# Designing a minibinder for a MazF-family toxin

A phenylalanine sits near the start of a helix on our target, a MazF-family toxin from Bacillota, offering a binder an aromatic ring to pack against. We approach it with a 92-residue, four-helix minibinder.

Target: MSRKDIRRFEIWLARDCFGKDGYRPVIVLSDDAESRTVTVIPLTSDRESTQLATHIILSGHGLAVPSRALCEQLRTVRRNTLIRCMGYVHEPFERLALAHATAAHLGLLNLPV

Starting binder: GLSKKERKRRKRAKERIKLLWKKVDAGGADPVEIYWLSQDPNLTKAQRAKLKKIRKKYYKQFYKALKAKEAGEDVDVSALGLEEIIDEELAK

Folding the sequences together gives this model.
């Protein structure tokens, strides 16, 4: 059955695609509805690790607790890995921060600025 | 103790925080840098207030640019990476 479109910056509950059993929230980064795959960033509640430049903390958006987006751990998965939409990153500067951290990790920052 | 790797990460994080505060004090920190720095759990009350004021200024600038683009005005937002985010808002 065709489900609702998966859109960039939505937060989805995903079947574990990062080497763990169970489910994990992820942020969608790709916006190609025709692709069989989608690129996502994992969210974690781990607050004790050192915050790297690629770590963006998000609160709200359907998350039960503040969560850290690990932009350096982006991964492309099949669309059917995403089970249920939990929310959307509605704050523009959080979306900008996520995009910028991802681009920095991949060496894609716009140069010169 | 901490591993060598974790000590190095902590040192780099402290150096980044120090660098970003120099940028803030000089008026040169961009919205992403302000957002990342505002997440530091060790911020003083005065530091939180200063970053909150700057974030409000950037949100005001963003929404002003968004409204101008909606009205068909030619607004240059490319320098700060705002173009894509504004396009996303306009597409809603």
């Amino acid at each position: 059955m065709s489900r609702k479109d998966i859109r960039r910056f939505e937060i989805w509950l995903a079947r574990d695609c990062f080497g763990k059993d169970g489910y994990r929230p992820v942020i969608v980064l790709s916006d190609d509805a025709e692709s069989r795959t989608v690129t996502v960033i994992p969210l974690t509640s781990d607050r004790e690790s050192t915050q790297l430049a690629t770590h963006i903390i998000l609160s709200g958006h359907g998350l039960a607790v503040p969560s850290r987006a690990l932009c350096e751990q982006l991964r492309t998965v099949r669309r059917n890995t995403l089970i249920r939409c939990m929310g959307y990153v509605h704050e523009p500067f959080e979306r900008l921060a996520l995009a910028h951290a991802t681009a920095a990790h991949l060496g894609l920052l716009n140069l010169p600025v | 103790g901490l591993s060598k790797k974790e000590r190095k990460r902590r040192k780099r994080a402290k150096e980044r925080i120090k660098l970003l505060w120099k940028k803030v004090d000089a008026g040169g920190a961009d919205p992403v840098e302000i957002y990342w720095l505002s997440q530091d759990p060790n911020l003083t009350k005065a530091q939180r207030a200063k970053l909150k004021k700057i974030r409000k200024k950037y949100y005001k600038q963003f929404y002003k640019a968004l409204k101008a683009k909606e009205a068909g005005e030619d607004v240059d937002v490319s320098a700060l990476g705002l173009e894509e985010i504004i396009d996303e808002e306009l597409a809603k």

Nothing here is measured; every structure and outcome is a prediction. Each step makes replacements in the parent, the best design so far. Replaced residues are always the binder's, and the partners they touch are the target's.

## Around the target's F93 helix

Problem 1. Y35, on helix 2, packs against I56, E94 and A97 and hydrogen-bonds to E94 and the I57 backbone. Loop residues L80 and G81 graze L96. Should we expect Y35F/L80F/G81M to boost binding?

Solution. No, expect a steep decline. No reliable pose emerges, so we cannot tell whether the missing hydroxyl or the bulkier loop is responsible.

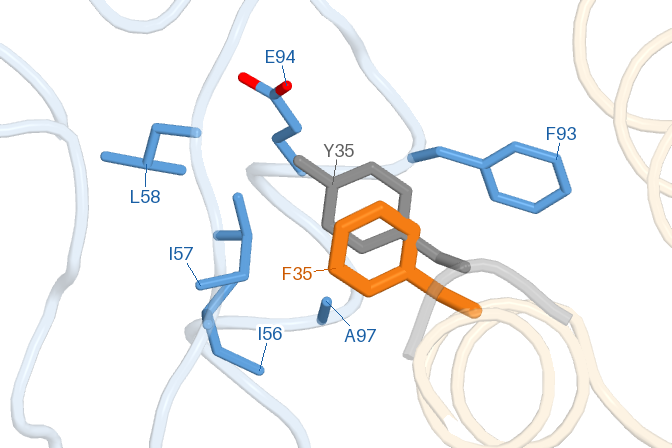
Y35F near target I56, I57, E94 and A97, with the old side chain gray, the new orange and target residues blue. Throughout, dashed lines are the polar contacts of just the one model drawn; the text counts only contacts that most of the models share.

Problem 2. F62, on helix 3, lies against P92 and F93, L80 grazes L96, and E89, on helix 4, salt-bridges to R95. Does F62R/L80A/E89S improve on the parent's predicted affinity?

Solution. No, predicted affinity is far poorer, and the pose uncertain. Burying arginine against nonpolar rings may be costly, as may losing the salt bridge.

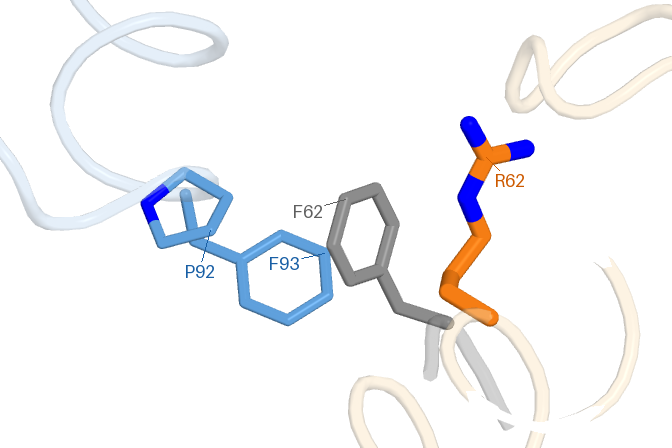
F62R, overlaid on the parent's pose, beside target P92 and F93.

Problem 3. R10, on helix 1, touches T50. Y59, on helix 3, touches F93 and hydrogen-bonds to E91. I85, on helix 4, nestles against P92, R95 and L96. Is R10V/Y59F/I85V predicted to bind less well than the parent?

Solution. Yes, much weaker binding is predicted, with no dependable pose. Valine may underfill the space at 85, but that replacement is not tested alone.

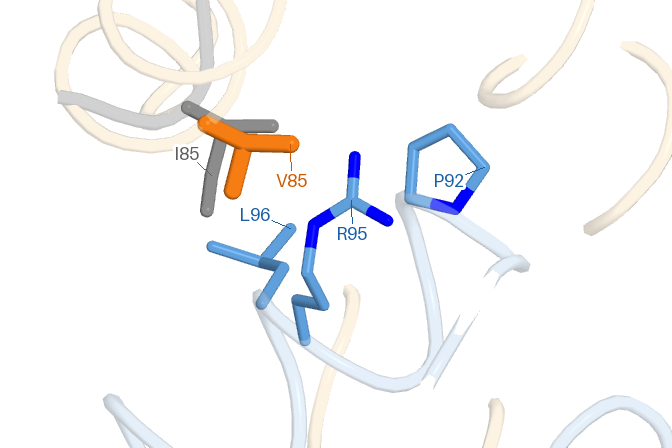
I85V beside target P92, R95 and L96.

Problem 4. L82, on helix 4, rests on F93, and E89 pairs with R95. Should we expect L82F/E89K to boost binding?

Solution. No, expect a decline. F82 reaches both F93 and L96, but binder F62 loses F93 and K89 hardly meets R95. Replacing an attractive charge with a repulsive one plausibly contributes.

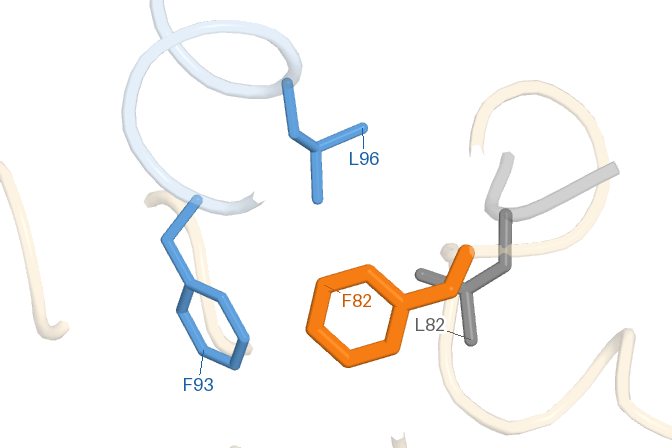
L82F beside target F93 and L96.

Problem 5. I17, on helix 1, has no steady partner, while L82 touches F93. Does I17T/L82M improve predicted affinity?

Solution. No, predicted affinity is about equal, so the parent stays. M82 still meets F93, suggesting that another flexible, nonpolar side chain serves as well.

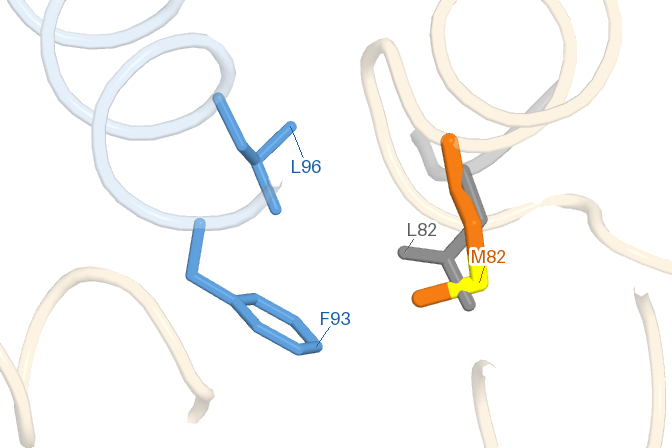
L82M beside target F93 and L96.

## The target's T50–I57 stretch and its arginines

Problem 6. R9, on helix 1, lies against T50 and L52, and E84, on helix 4, salt-bridges to R8. Is R9V/E84A expected to bind less well than the parent?

Solution. No, comparable binding is expected. V9 keeps only T50 and A84 has no steady partner, so the lost contacts appear dispensable.

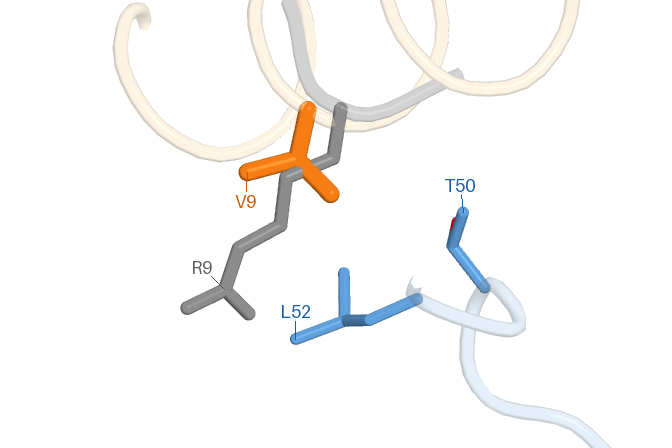
R9V beside target T50 and L52.

Problem 7. A13, on helix 1, brushes T50 and Q51, while Y35 spans I56, I57, E94 and A97. Should we expect A13L/Y35W to boost binding?

Solution. No, expect a sharp drop, with no trustworthy pose. Both side chains grow, and either could crowd the interface.

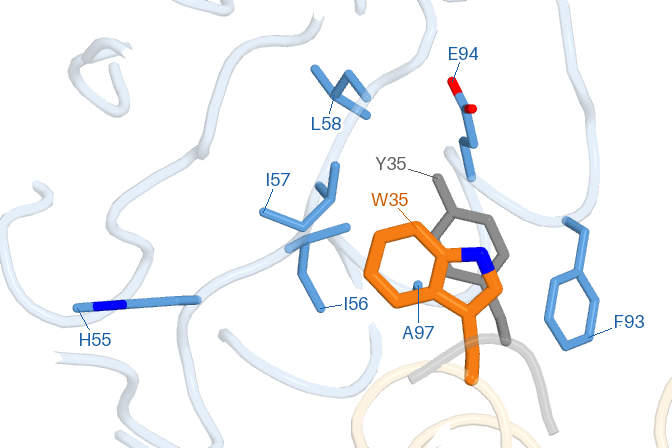
Y35W among target I56, I57, E94 and A97.

Problem 8. Q39, on helix 2, packs against I57 and hydrogen-bonds to its backbone. R10 touches T50, and E89 pairs with R95. Does R10Y/Q39N/E89Q improve predicted affinity?

Solution. No, predicted affinity is far poorer, and the placement unclear. Asparagine may fall short of the backbone, and Q89 cannot form a salt bridge.

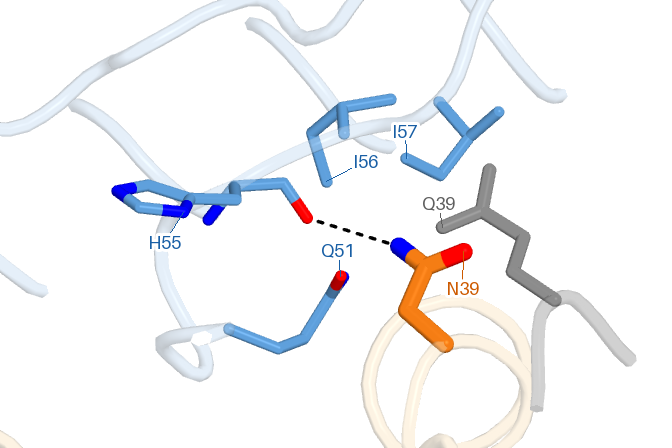
Q39N beside target Q51, H55, I56 and I57.

Problem 9. E88, on helix 4, salt-bridges to R8 and R95 and touches F9. E89 also pairs with R95. Is E88D/E89L predicted to bind less well than the parent?

Solution. Yes, far weaker binding is predicted. D88 keeps only R8, and L89 merely packs against R95. Other contacts shift too, but leaving R95 without either acidic partner is the likely cost.

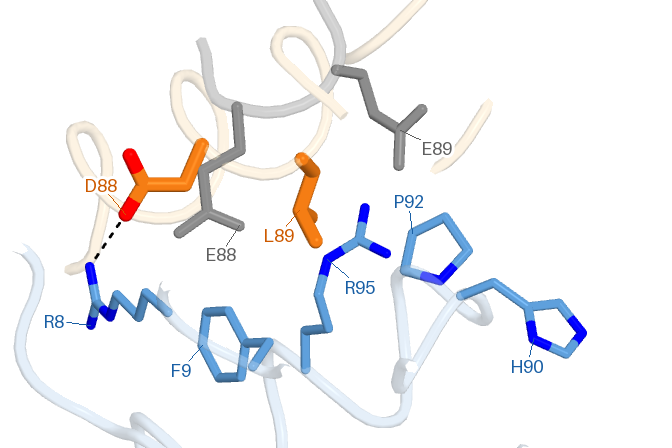
E88D/E89L beside target R8, F9 and R95.

Problem 10. W36, on helix 2, covers Q51, L52 and A53 and hydrogen-bonds to the L52 and H55 backbone. Y59 meets E91 and F93. Should we expect W36E/Y59S to boost binding?

Solution. No, expect a large decline, without a credible pose. Glutamate offers neither tryptophan's broad face nor its ring NH, a possible explanation.

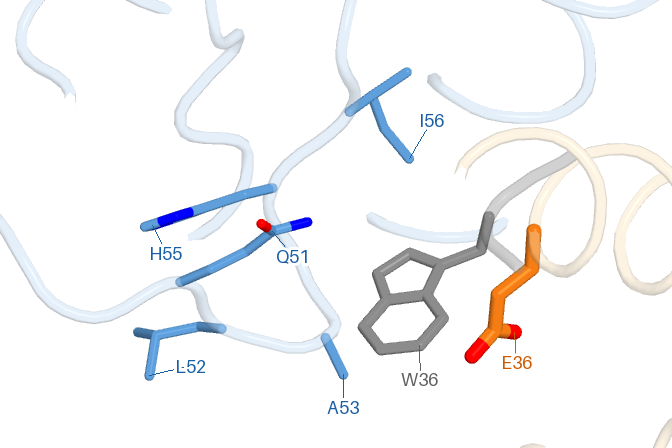
W36E beside target Q51, L52, A53 and H55.

Problem 11. A13 brushes T50 and Q51, beside the stretch W36 covers. Does A13Q/W36V improve predicted affinity?

Solution. No, predicted affinity is much poorer, and the pose unresolved. Two variants now suggest that the tryptophan matters, though each carries a second replacement.

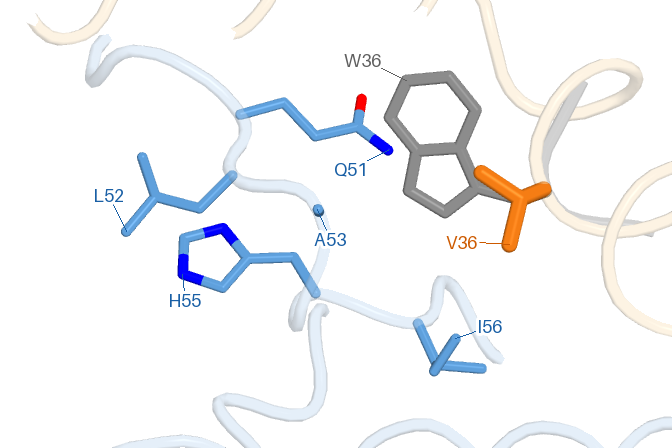
W36V beside target Q51, L52, A53 and H55.

Problem 12. E6, on helix 1, hydrogen-bonds to T50, and R9 lies against T50 and L52. Is E6P/R9E expected to bind less well than the parent?

Solution. No, similar binding is expected, and the parent stands. P6 loses T50, while E9 keeps both partners. Charge at 9 seems to matter little.

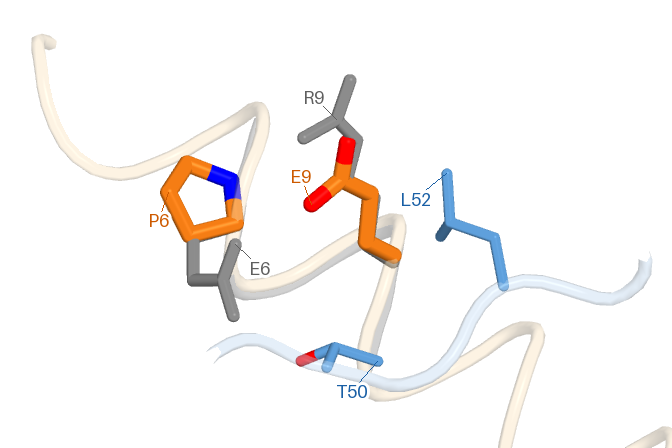
E6P/R9E beside target T50 and L52.

## The target's helix face and C-terminal tail

Problem 13. R16, on helix 1, touches A53. V32, on helix 2, packs against L96, A97 and H100, and L80 grazes L96. Should we expect R16Y/V32A/L80P to boost binding?

Solution. Yes, a boost is predicted, and this becomes the parent. Y16 keeps A53, A32 keeps L96 and H100, and P80 has no steady partner. Binder L19 gains P112, and binder P31 gains L96. Perhaps the smaller alanine lets the helices settle differently, but the credit cannot be divided.

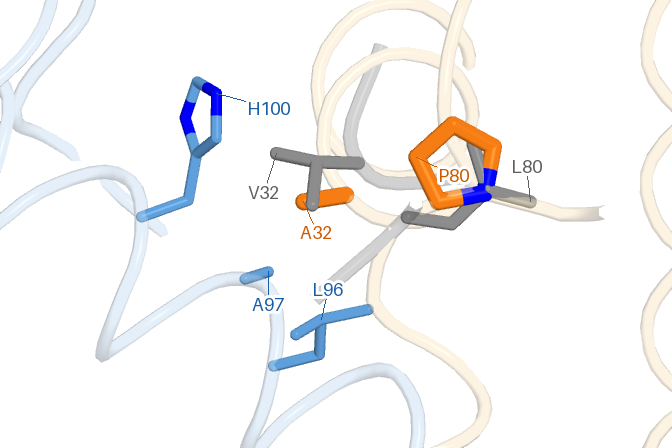
V32A/L80P beside target L96, A97 and H100.

Problem 14. Y58 and Y59, on helix 3, both rest on F93. Does Y58N/Y59E improve on the new parent's predicted affinity?

Solution. Yes, predicted affinity is better, and we carry both forward. N58 and E59 still touch F93. Binder R12 gains a hydrogen bond to the V113 backbone and binder E89 reaches P92, while binder Y35 loses its bond to I57. Shedding two rings may allow a better overall fit.

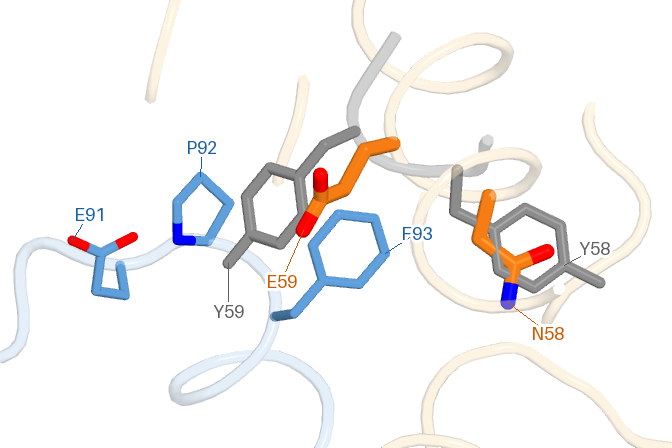
Y58N/Y59E beside target E91, P92 and F93.

Problem 15. L19, on helix 1, touches P112. Y35 now packs against F93, E94 and A97 and hydrogen-bonds to E94. Is L19F/Y35F predicted to bind less well than the parent?

Solution. No, comparable binding is predicted, so the parent stays. F19 adds L111, F35 keeps its packing, and binder R12 loses its bond to V113. Here the hydroxyl at 35 seems optional.

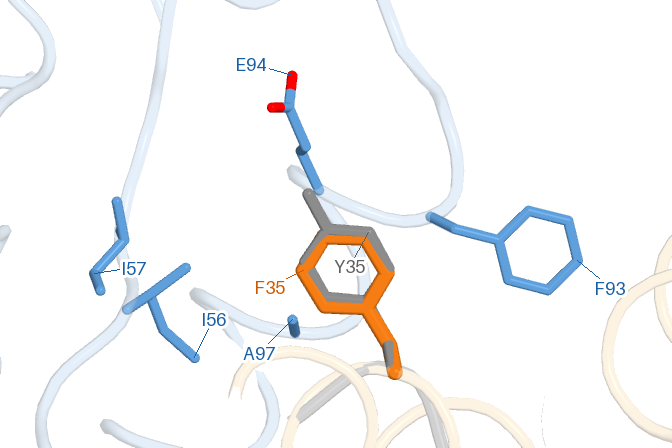
Y35F beside target F93, E94 and A97.

## The target's F93 and R95

Problem 16. R10 hydrogen-bonds to S49 and T50, E59 touches F93, and I85 packs against P92, R95 and L96. Should we expect R10N/E59L/I85H to boost binding?

Solution. No, expect a steep decline, with no convincing pose. Polar histidine may suit that nonpolar niche poorly, or asparagine may lack arginine's reach.

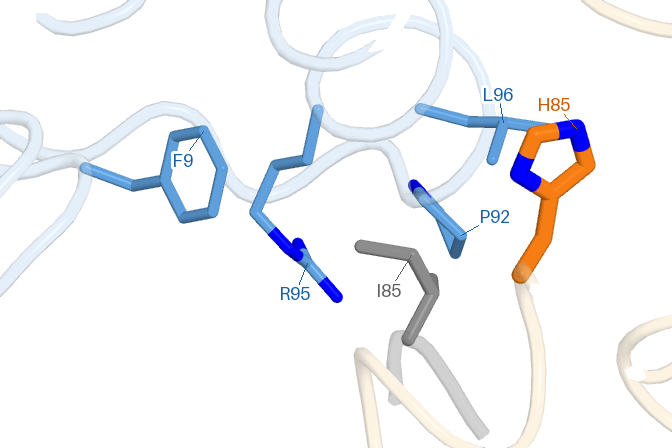
I85H, overlaid on the parent's pose, beside target P92, R95 and L96.

Problem 17. Y35 meets F93, E94 and A97, and E59 touches F93. Does Y35F/E59D improve predicted affinity?

Solution. No, predicted affinity is about equal. F35 packs as before, D59 only skims F93, binder N58 loses F93, and binder E88 loses R8. Those contacts appear secondary.

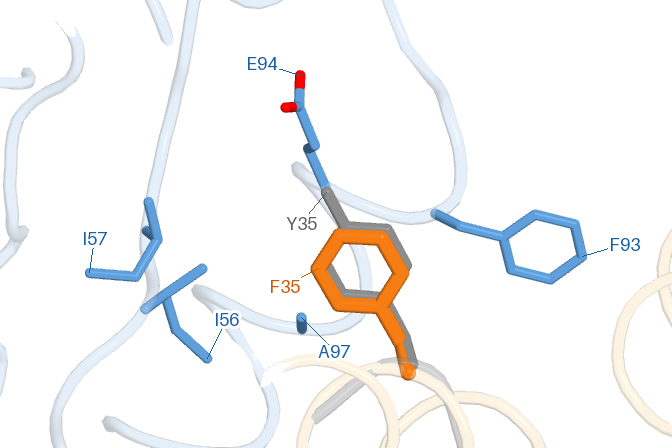
Y35F among target I56, I57, F93, E94 and A97.

Problem 18. E59 touches F93, while E88 bridges R8 and R95 and rests on F9. Is E59A/E88D expected to bind less well than the parent?

Solution. Yes, far weaker binding is expected. A59 skims F93, and D88 holds no steady contact. Since loosening the contact at 59 is tolerated in step 17, the shortened acid at 88 is the likelier cause.

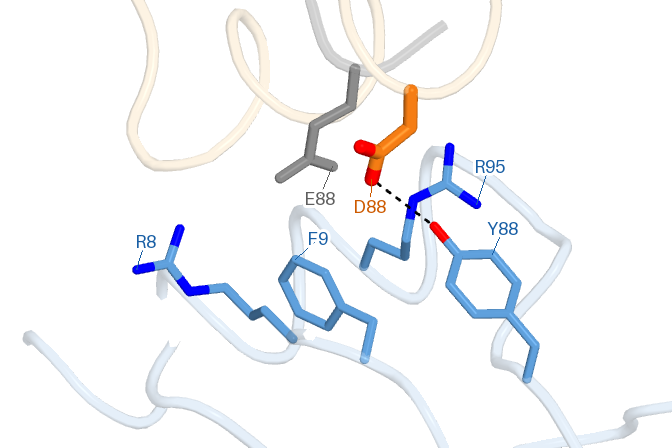
E88D beside target R8, F9 and R95.

## What the target wants

The best design, from step 14, carries R16Y/V32A/Y58N/Y59E/L80P. Its interface is modelled with confidence, and its predicted binding far exceeds the starting binder's.

Final binder: GLSKKERKRRKRAKEYIKLLWKKVDAGGADPAEIYWLSQDPNLTKAQRAKLKKIRKKNEKQFYKALKAKEAGEDVDVSAPGLEEIIDEELAK

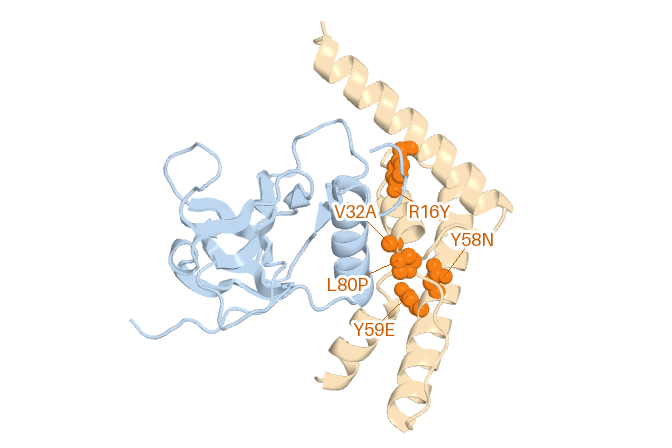
The final complex, with the target pale blue, the binder pale orange and the changed side chains as orange spheres.

The predictions favor nonpolar cover for the target's P92, F93 and L96, from binder F62, I85 and leucine or methionine at 82. They favor tyrosine or phenylalanine at binder position 35, with W36 and Q39 hydrogen-bonding to the target's backbone between L52 and I57. Glutamates at binder positions 88 and 89 suit the target's R95, and R10 suits its S49 and T50.

The improving combinations put tyrosine at binder position 16, alanine at 32, proline at 80 and smaller polar residues at 58 and 59, while positions 6, 9 and 84 look permissive. The predictions argue against replacing W36, enlarging 35, shortening E88 or removing E89's charge, though each warning rests on replacements made in combination.